The target is an RHS repeat domain-containing protein from Escherichia coli.

Target sequence: DPLQQNTRYQYDRHGQVVQITDARGGNKYLQWNEDGQLTRHTDCSGSQTTWFYDERTRLIRMTDAQSHSTRYGYDDNGHLVEVILADGRTAHYQPDAAG

Starting minibinder sequence: MSLELIAALSEQQDDPAFKEVANNFFLLGVHAIQLMDSGDKSDDLKEKFKAAYENFQQILQQFSSEDKENKEAFIDYTNAFEEILRLLQ

A model of the two together, with the target as the first chain:
């Protein structure tokens, strides 16, 4: 497993990672919503990144520990078409015909 | 590069484009760990990993072009994730 190097993981009853402990003993915590989507990461200093989803379970905003937000836009078919970074840089994606 | 290193760099870096790439890489890595540690490799875990991989690739393509060294560092991890996808077929 190329991603496991002296790192320990704890899981909830659904198999989702809720705690990561690094080799130095530092802990990071993860929270998940009922749809299995990550909503919060808390590092060992208490700094948090938060992900927000709409009623259709689509990611609409991510907010970092400095309160800077990235926003996500979707077309009528639910495909991601826009990412707007906190500094205004914007990515636009063409919808993929295969979905 | 490990999930802990990427998370730490994301916290220290002020560039929103780097933060976006690093945060998506972190999420992809968490899904990979959940899938790889699962004994049953359920369709749900496979689908969540595949969706995270596709999203990360889109973000990487758009936001990594400014720094070739950072792009190259993520390419090696991309190859590892592609191998995981191949083995899940």
């Amino acid at each position: 497993d190329p991603l496991q190097q002296n790192t320990r993981y704890q899981y909830d009853r659904h198999g989702q990672v809720v705690q990561i402990t690094d080799a130095r003993g530092g802990n990071k915590y993860l929270q998940w919503n009922e749809d299995g989507q990550l909503t919060r990461h808390t590092d060992c200093s208490g700094s948090q990144t938060t992900w927000f989803y709409d009623e259709r379970t689509r990611l609409i905003r991510m907010t970092d520990a400095q309160s800077h937000s990235t926003r996500y836009g979707y077309d009528d078919n639910g495909h991601l078409v826009e990412v707007i970074l906190a500094d205004g840089r914007t990515a636009h994606y063409q919808p993929d015909a295969a979905g | 590069m490990s999930l802990e290193l990427i998370a730490a760099l994301s916290e220290q870096q002020d560039d929103p484009a780097f933060k976006e790439v690093a945060n998506n890489f972190f999420l992809l890595g968490v899904h990979a760990i959940q899938l790889m540690d699962s004994g049953d490799k359920s369709d749900d875990l496979k689908e969540k990993f595949k969706a995270a991989y596709e999203n990360f690739q889109q973000i990487l393509q758009q936001f990594s072009s400014e720094d070739k060294e950072n792009k190259e560092a993520f390419i090696d991890y991309t190859n590892a994730f592609e191998e995981i996808l191949r083995l899940l077929q």

All structures and changes in binding described here are computed predictions, not experimental observations.

Trial 1 makes the replacements E11Q, E20R and E66P in the starting binder, which serves as the parent sequence, and is thought to leave it far less able to bind. E11Q removes a negative charge near target D43, but E66P gives up a salt bridge to target R89, and E20R replaces a residue that rests on target T70, Y72 and L85 and hydrogen-bonds to that tyrosine. Those losses may outweigh any relief of repulsion, though the variant cannot be placed reliably on the target.

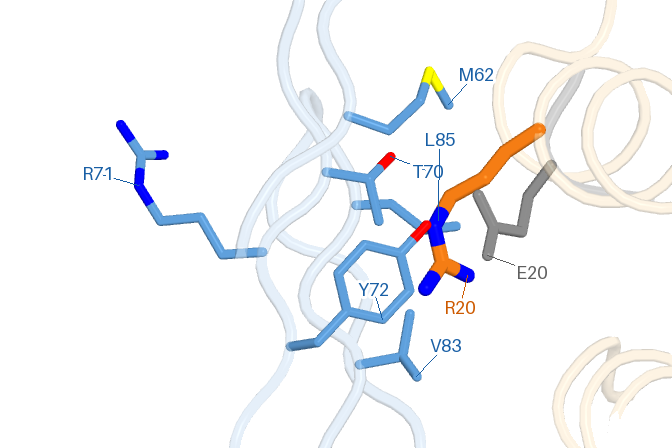
E20R is overlaid on the parent pose near target T70, Y72 and L85, with the old side chain gray, the new one orange and target residues blue. These views use one predicted model apiece and draw its polar contacts as dashes; the text counts only contacts that most of the models share.

With E4K, A32L, K48Q and F63Y in trial 2, affinity will probably fall sharply. Binder E4 hydrogen-bonds to target T7, and binder F63 lies against target V83, L85 and A91, a nonpolar patch that may not suit tyrosine's hydroxyl. The other two positions make little or no contact. The variant's pose is uncertain, and no single replacement can be blamed.

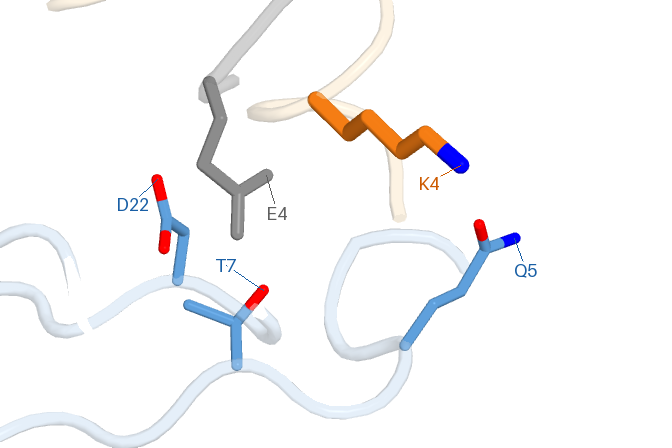
E4K is overlaid on the parent pose beside target Q5, T7 and D22.

In trial 3, the I33F and I59M variant's predicted affinity drops steeply. Binder I33, on helix 2, sits against target Y9, while binder I59, on helix 3, only grazes target V83 and Y93. A rigid phenyl ring may be too bulky at position 33, but there is no dependable complex to confirm this.

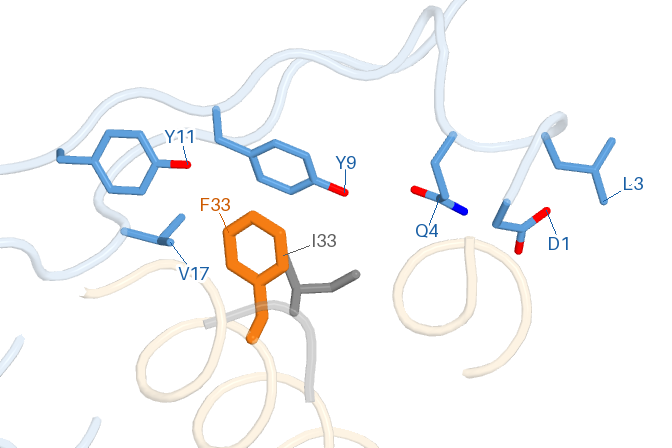
I33F is shown with target Y9, Y11 and V17.

Trial 4 combines E20S, Q58M and Q62R and is thought to leave the binder less able to bind. Serine is probably too short to cover target T70, Y72 and L85 as glutamate does. The replaced glutamines lie against target Y93 and A91, respectively, so they may matter too. The new contacts cannot be assigned.

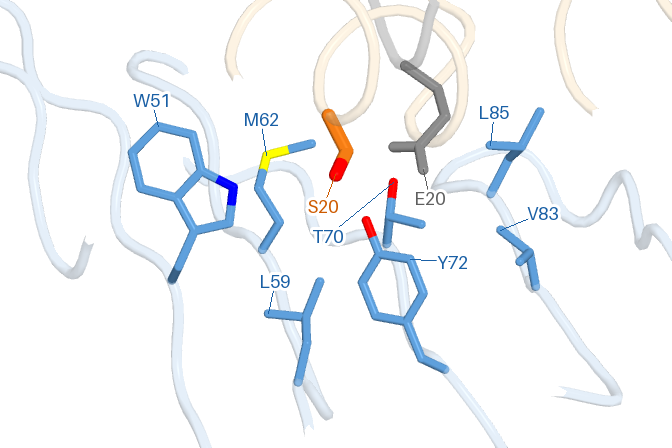
E20S is overlaid on the parent pose near target T70, Y72 and L85.

Given E20K and D37R in trial 5, affinity is expected to decrease greatly. Both reverse the charge of a helix 2 residue that accepts a hydrogen bond, from target Y72 and Y11, respectively. Lysine and arginine side chains are donors, which may help explain why no convincing binding arrangement emerges.

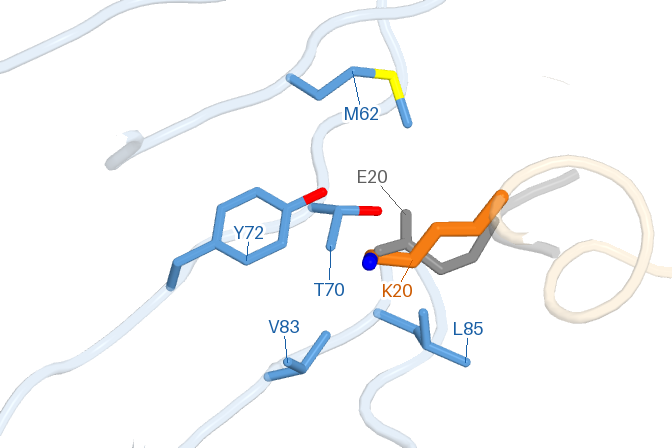
E20K is overlaid on the parent pose among target M62, T70, Y72 and L85.

In trial 6, computed affinity is much lower for the Q34W, D37M and Q58W variant. Binder Q34 fits against target Q16, V17 and W32 and hydrogen-bonds to the V17 backbone, an arrangement that bulky tryptophan is unlikely to reproduce. D37M also removes the group bonded to target Y11, and Q58W enlarges a residue beside target Y93. Without a trustworthy pose, each remains a possible cause.

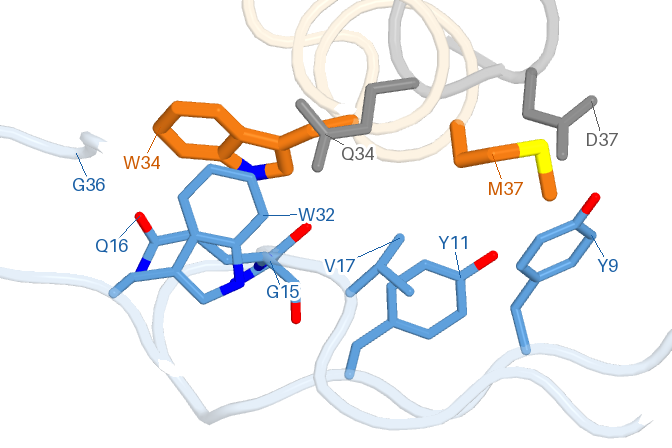
Q34W and D37M are shown with target Y11, Q16, V17 and W32.

Trial 7, with L3W, A32V and Q58S, is predicted to leave the binder much less able to bind. Binder L3, on helix 1, only brushes target Y9, binder A32 has no lasting target contact, and binder Q58 leans on target Y93. These modest contacts do not readily explain so large a loss, and the variant's placement is unresolved.

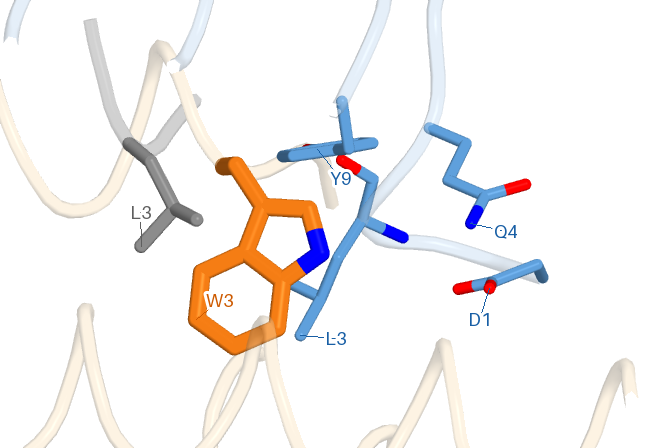
L3W is overlaid on the parent pose near target Q4 and Y9.

With P16I, A32L and E66Q in trial 8, affinity will probably decrease substantially. Binder P16 begins helix 2 against target D87, and its ring may help set the backbone there. Neutral glutamine at binder position 66 cannot keep the salt bridge to target R89. Either change could contribute, though the modelled complex is too uncertain to say.

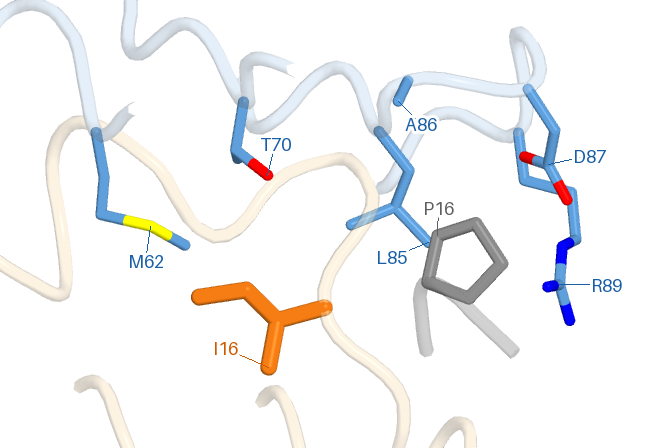
P16I is overlaid on the parent pose beside target A86, D87 and R89.

In trial 9, the K19S and F81Y variant's predicted affinity falls a long way. Binder K19 reaches from helix 2 to form a salt bridge with target D64 and a hydrogen bond with target Q66, and serine lacks both its length and its charge. Binder F81, on helix 4, has no consistent target contact, but replacing it could affect the fold. No reliable pose is available to separate these possibilities.

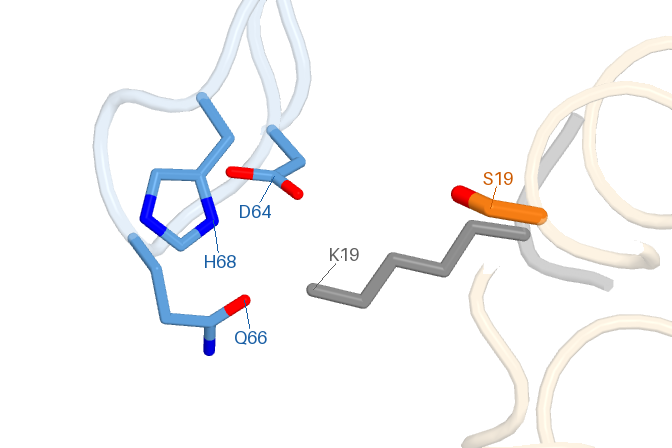
K19S is overlaid on the parent pose near target D64, Q66 and H68.

Trial 10 introduces L3V, K19R, E20Y and Q34Y and is thought to weaken binding severely. The first two are fairly conservative, whereas the others put aromatic rings where flexible side chains hydrogen-bond to target Y72 and the target V17 backbone. Poor fit of the rings is plausible, although their contacts are unknown. The starting design remains the parent sequence.

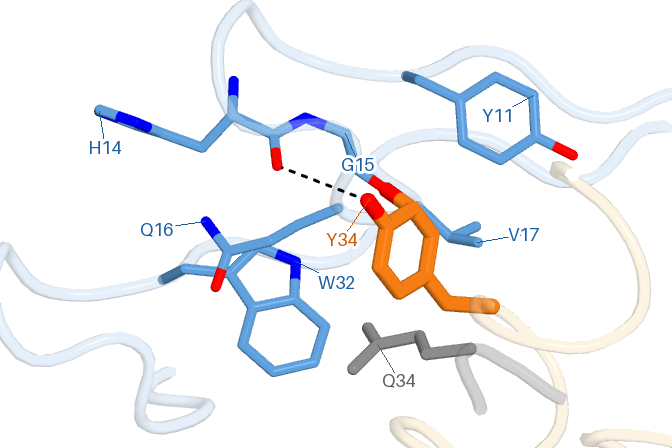
Q34Y is shown with target Q16, V17 and W32.

Given H31Y and E54F in trial 11, affinity is expected to increase. Binder H31, on helix 2, scarcely reaches target W32, while the longer tyrosine packs against it, suggesting a useful meeting of aromatic surfaces. Binder position 54 has no persistent target contact before or after, though an indirect contribution cannot be excluded. Its neighbor N55 gains a hydrogen bond to target Y74. Both replacements enter the parent sequence.

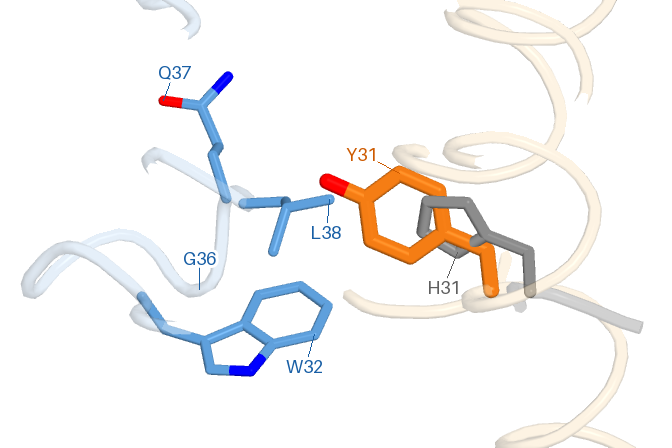
H31Y is shown with target W32, G36, Q37 and L38.

In trial 12, the A51Q, N55I and Y77Q variant's computed affinity rises. On helix 3, N55I trades the hydrogen bond to target Y74 for light contact with target L59, Y72, Y74 and L80. These leucines and aromatic rings may suit a compact nonpolar side chain better than an amide. Binder Q51 now just reaches target T57, and binder position 77 stays out of steady contact. The credit cannot be divided, and all three are carried forward.

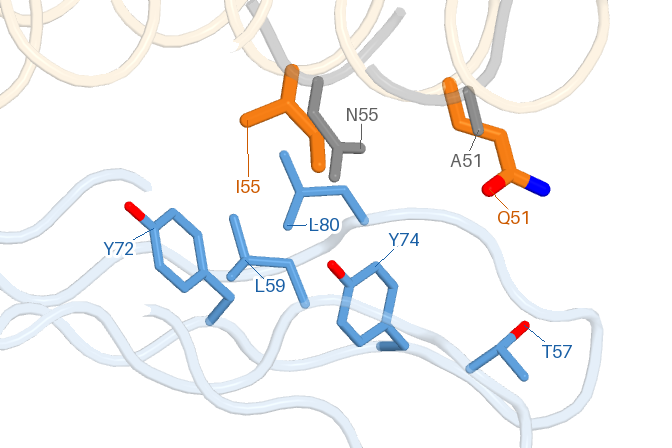
N55I and A51Q are shown with target T57, L59, Y72, Y74 and L80.

Trial 13 pairs L27V with K48N and is thought to leave the binder better able to bind. Binder position 27 shifts its packing from target L38 to target W51. Binder K48 hydrogen-bonds to the backbone of target D35, whereas the shorter asparagine bonds to the backbone of both D35 and G36, so its amide may match this target loop more closely. Hydrogen bonds from binder N24 to target Y72 and from binder D37 to target Y11 are lost, yet both replacements join the parent sequence.

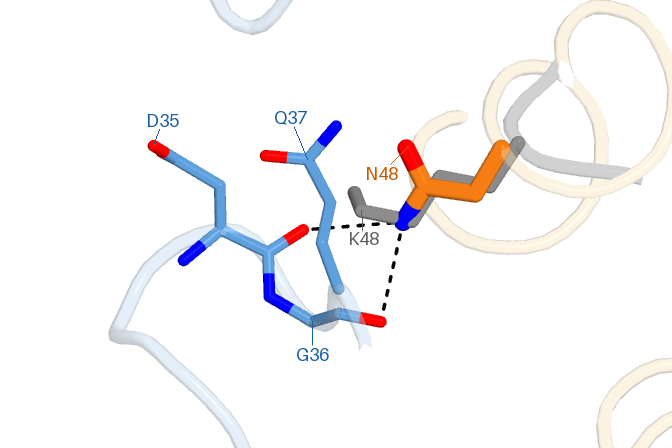
K48N is shown beside target D35, G36 and Q37.

With E20W, V30R and F63M in trial 14, affinity will probably drop sharply. Binder V30 nestles among target V17, L30 and W32, a nonpolar site likely to resist a long, charged arginine. E20W removes the carboxylate now bonded to target T70 and Y72, and F63M takes a ring off the patch around target V83 and L85. The variant has no well-defined placement, and none of its replacements is kept.

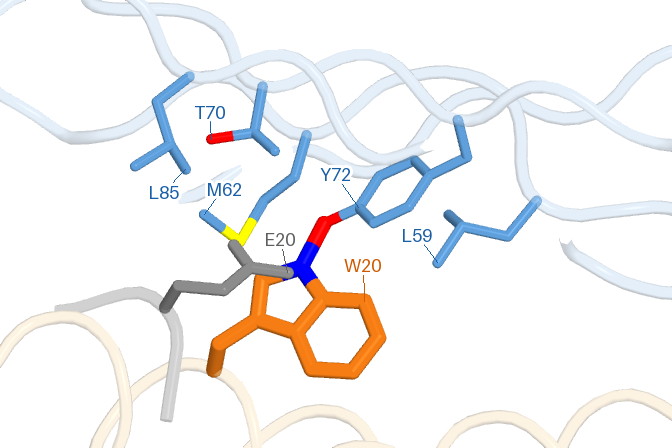
E20W is shown with target M62, T70, Y72 and L85.

In trial 15, predicted affinity increases for the A17E, E20M and D44R variant. Binder M20 gives up glutamate's hydrogen bonds but still covers target T70, Y72 and L85 and adds V83. A flexible, uncharged chain may fit here in a way that the basic, short and aromatic residues tried earlier do not. Binder E17 settles against target L85. D44R removes a negative charge beside target D35, and the arginine lies along that residue and hydrogen-bonds to the target E34 backbone.

Elsewhere, binder N23 meets target W51, binder N24 regains its bond to target Y72, and binder Q62 bonds to the target H92 backbone, while some contacts lapse, including binder F63 with target L85. The gain belongs to the set, and all three replacements enter the parent sequence.

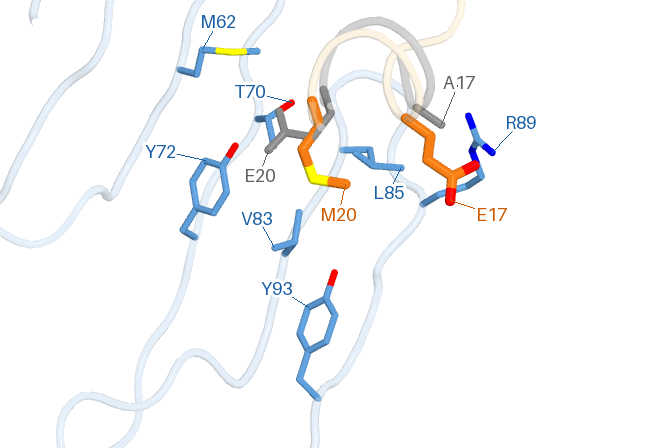
E20M and A17E are shown with target T70, Y72, V83, L85 and R89.

Trial 16, with G29D and I59T, is thought to leave the binder about as able to bind as before. Binder position 29 makes no regular target contact in either form, and threonine at 59 skims target L80, V83 and Y93 just as isoleucine does. Binder Q51 gains a hydrogen bond to the target T57 backbone, while binder A7 and Q58 lose their packing against target K28 and L80, respectively. These shifts may cancel, and the parent sequence is unchanged.

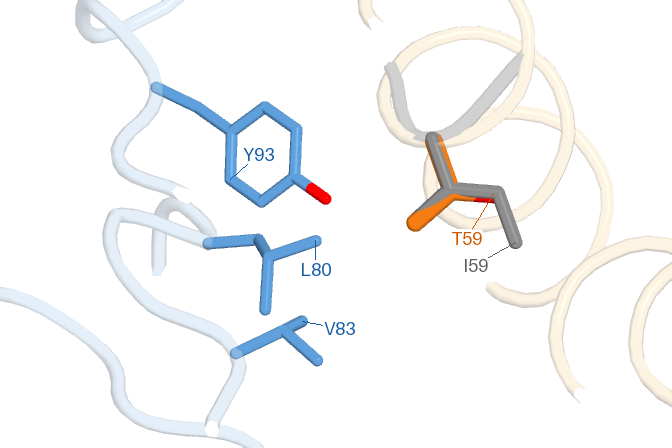
I59T is shown with target L80, V83 and Y93.

Given F26V and I55W in trial 17, affinity is expected to decrease greatly. Binder F26, on helix 2, spans target I20, L30, L38 and H41, whereas valine manages only a faint touch on H41. Binder W55 keeps contact with target L59 and adds Y74, while binder S38 loses its packing against target G15. Emptying the largely nonpolar site around the phenyl ring seems the likelier cause, although the tryptophan is not tested alone. Neither replacement is kept.

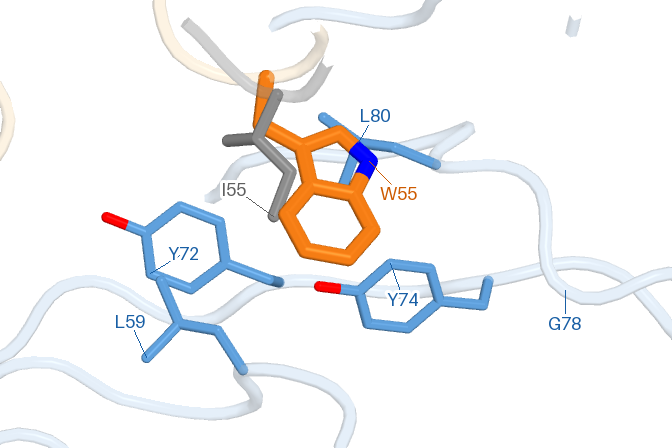
I55W is shown with target L59, Y72, Y74 and L80.

In trial 18, the S10A, I33Q, I59T and Q62N variant's computed affinity improves. Binder Q33 stays against target Y9 and adds a hydrogen bond to target Y11, which binder D37 also bonds to again. An amide can engage a tyrosine hydroxyl as isoleucine and phenylalanine cannot, which may explain part of the gain. Binder N62 still lies against target Y93 but lacks the bond to the target H92 backbone, and binder E4 gains contact with target K28. Binder A10 makes no stable contact and T59 remains marginal. All four replacements are kept.

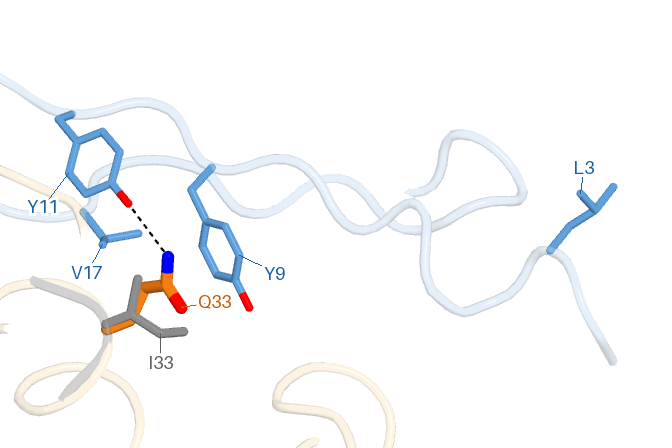
I33Q is shown with target L3, Y9, Y11 and V17.

The trial 18 variant is the best design overall, with predicted binding far better than the start's. Its sequence is: MSLELIAALAEQQDDPEFKMVANNFFVLGVYAQQLMDSGDKSDRLKENFKQAYFIFQQTLQNFSSEDKENKEAFIDQTNAFEEILRLLQ

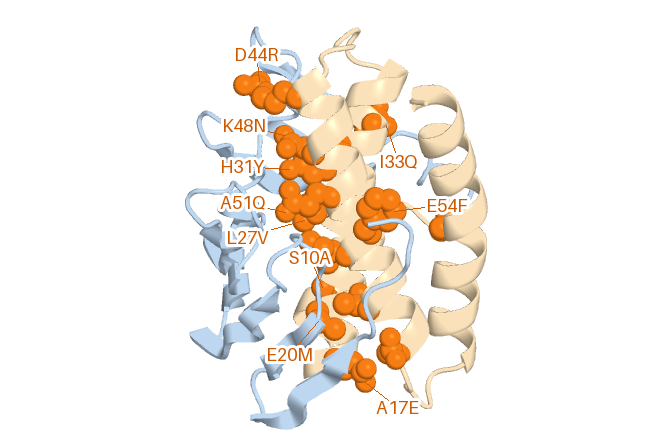
The final complex is shown with the target pale blue, the binder pale orange and side chains that differ from the start as orange spheres.

The predictions favor a binder whose helix 2 lays nonpolar side chains across the target's strands. That means a broad ring at binder position 26 for target I20, L30, L38 and H41, and compact valines at binder 27 and 30 for target W51 and the V17, L30 and W32 patch. Binder Y31 adds a ring against target W32, and flexible binder M20 covers target T70, Y72, V83 and L85. On helix 3, a medium-sized nonpolar residue at 55 appears to suit target L59.

Around this core, the predictions favor matched polar groups. Binder K19 and D15 form salt bridges with target D64 and R89, respectively, binder Q33 and D37 bond to target Y11, and binder N24 bonds to target Y72. Binder Q34, R44 and N48 reach the backbone of target loops.

The changes to avoid are shrinking binder F26 or K19, putting a charge at 30, placing aromatic rings at 20, 33 or 34, making 20 basic or very small, and removing the acid at 66. Each is tested only alongside other replacements, so these are inferences about what the predictions favor rather than isolated effects.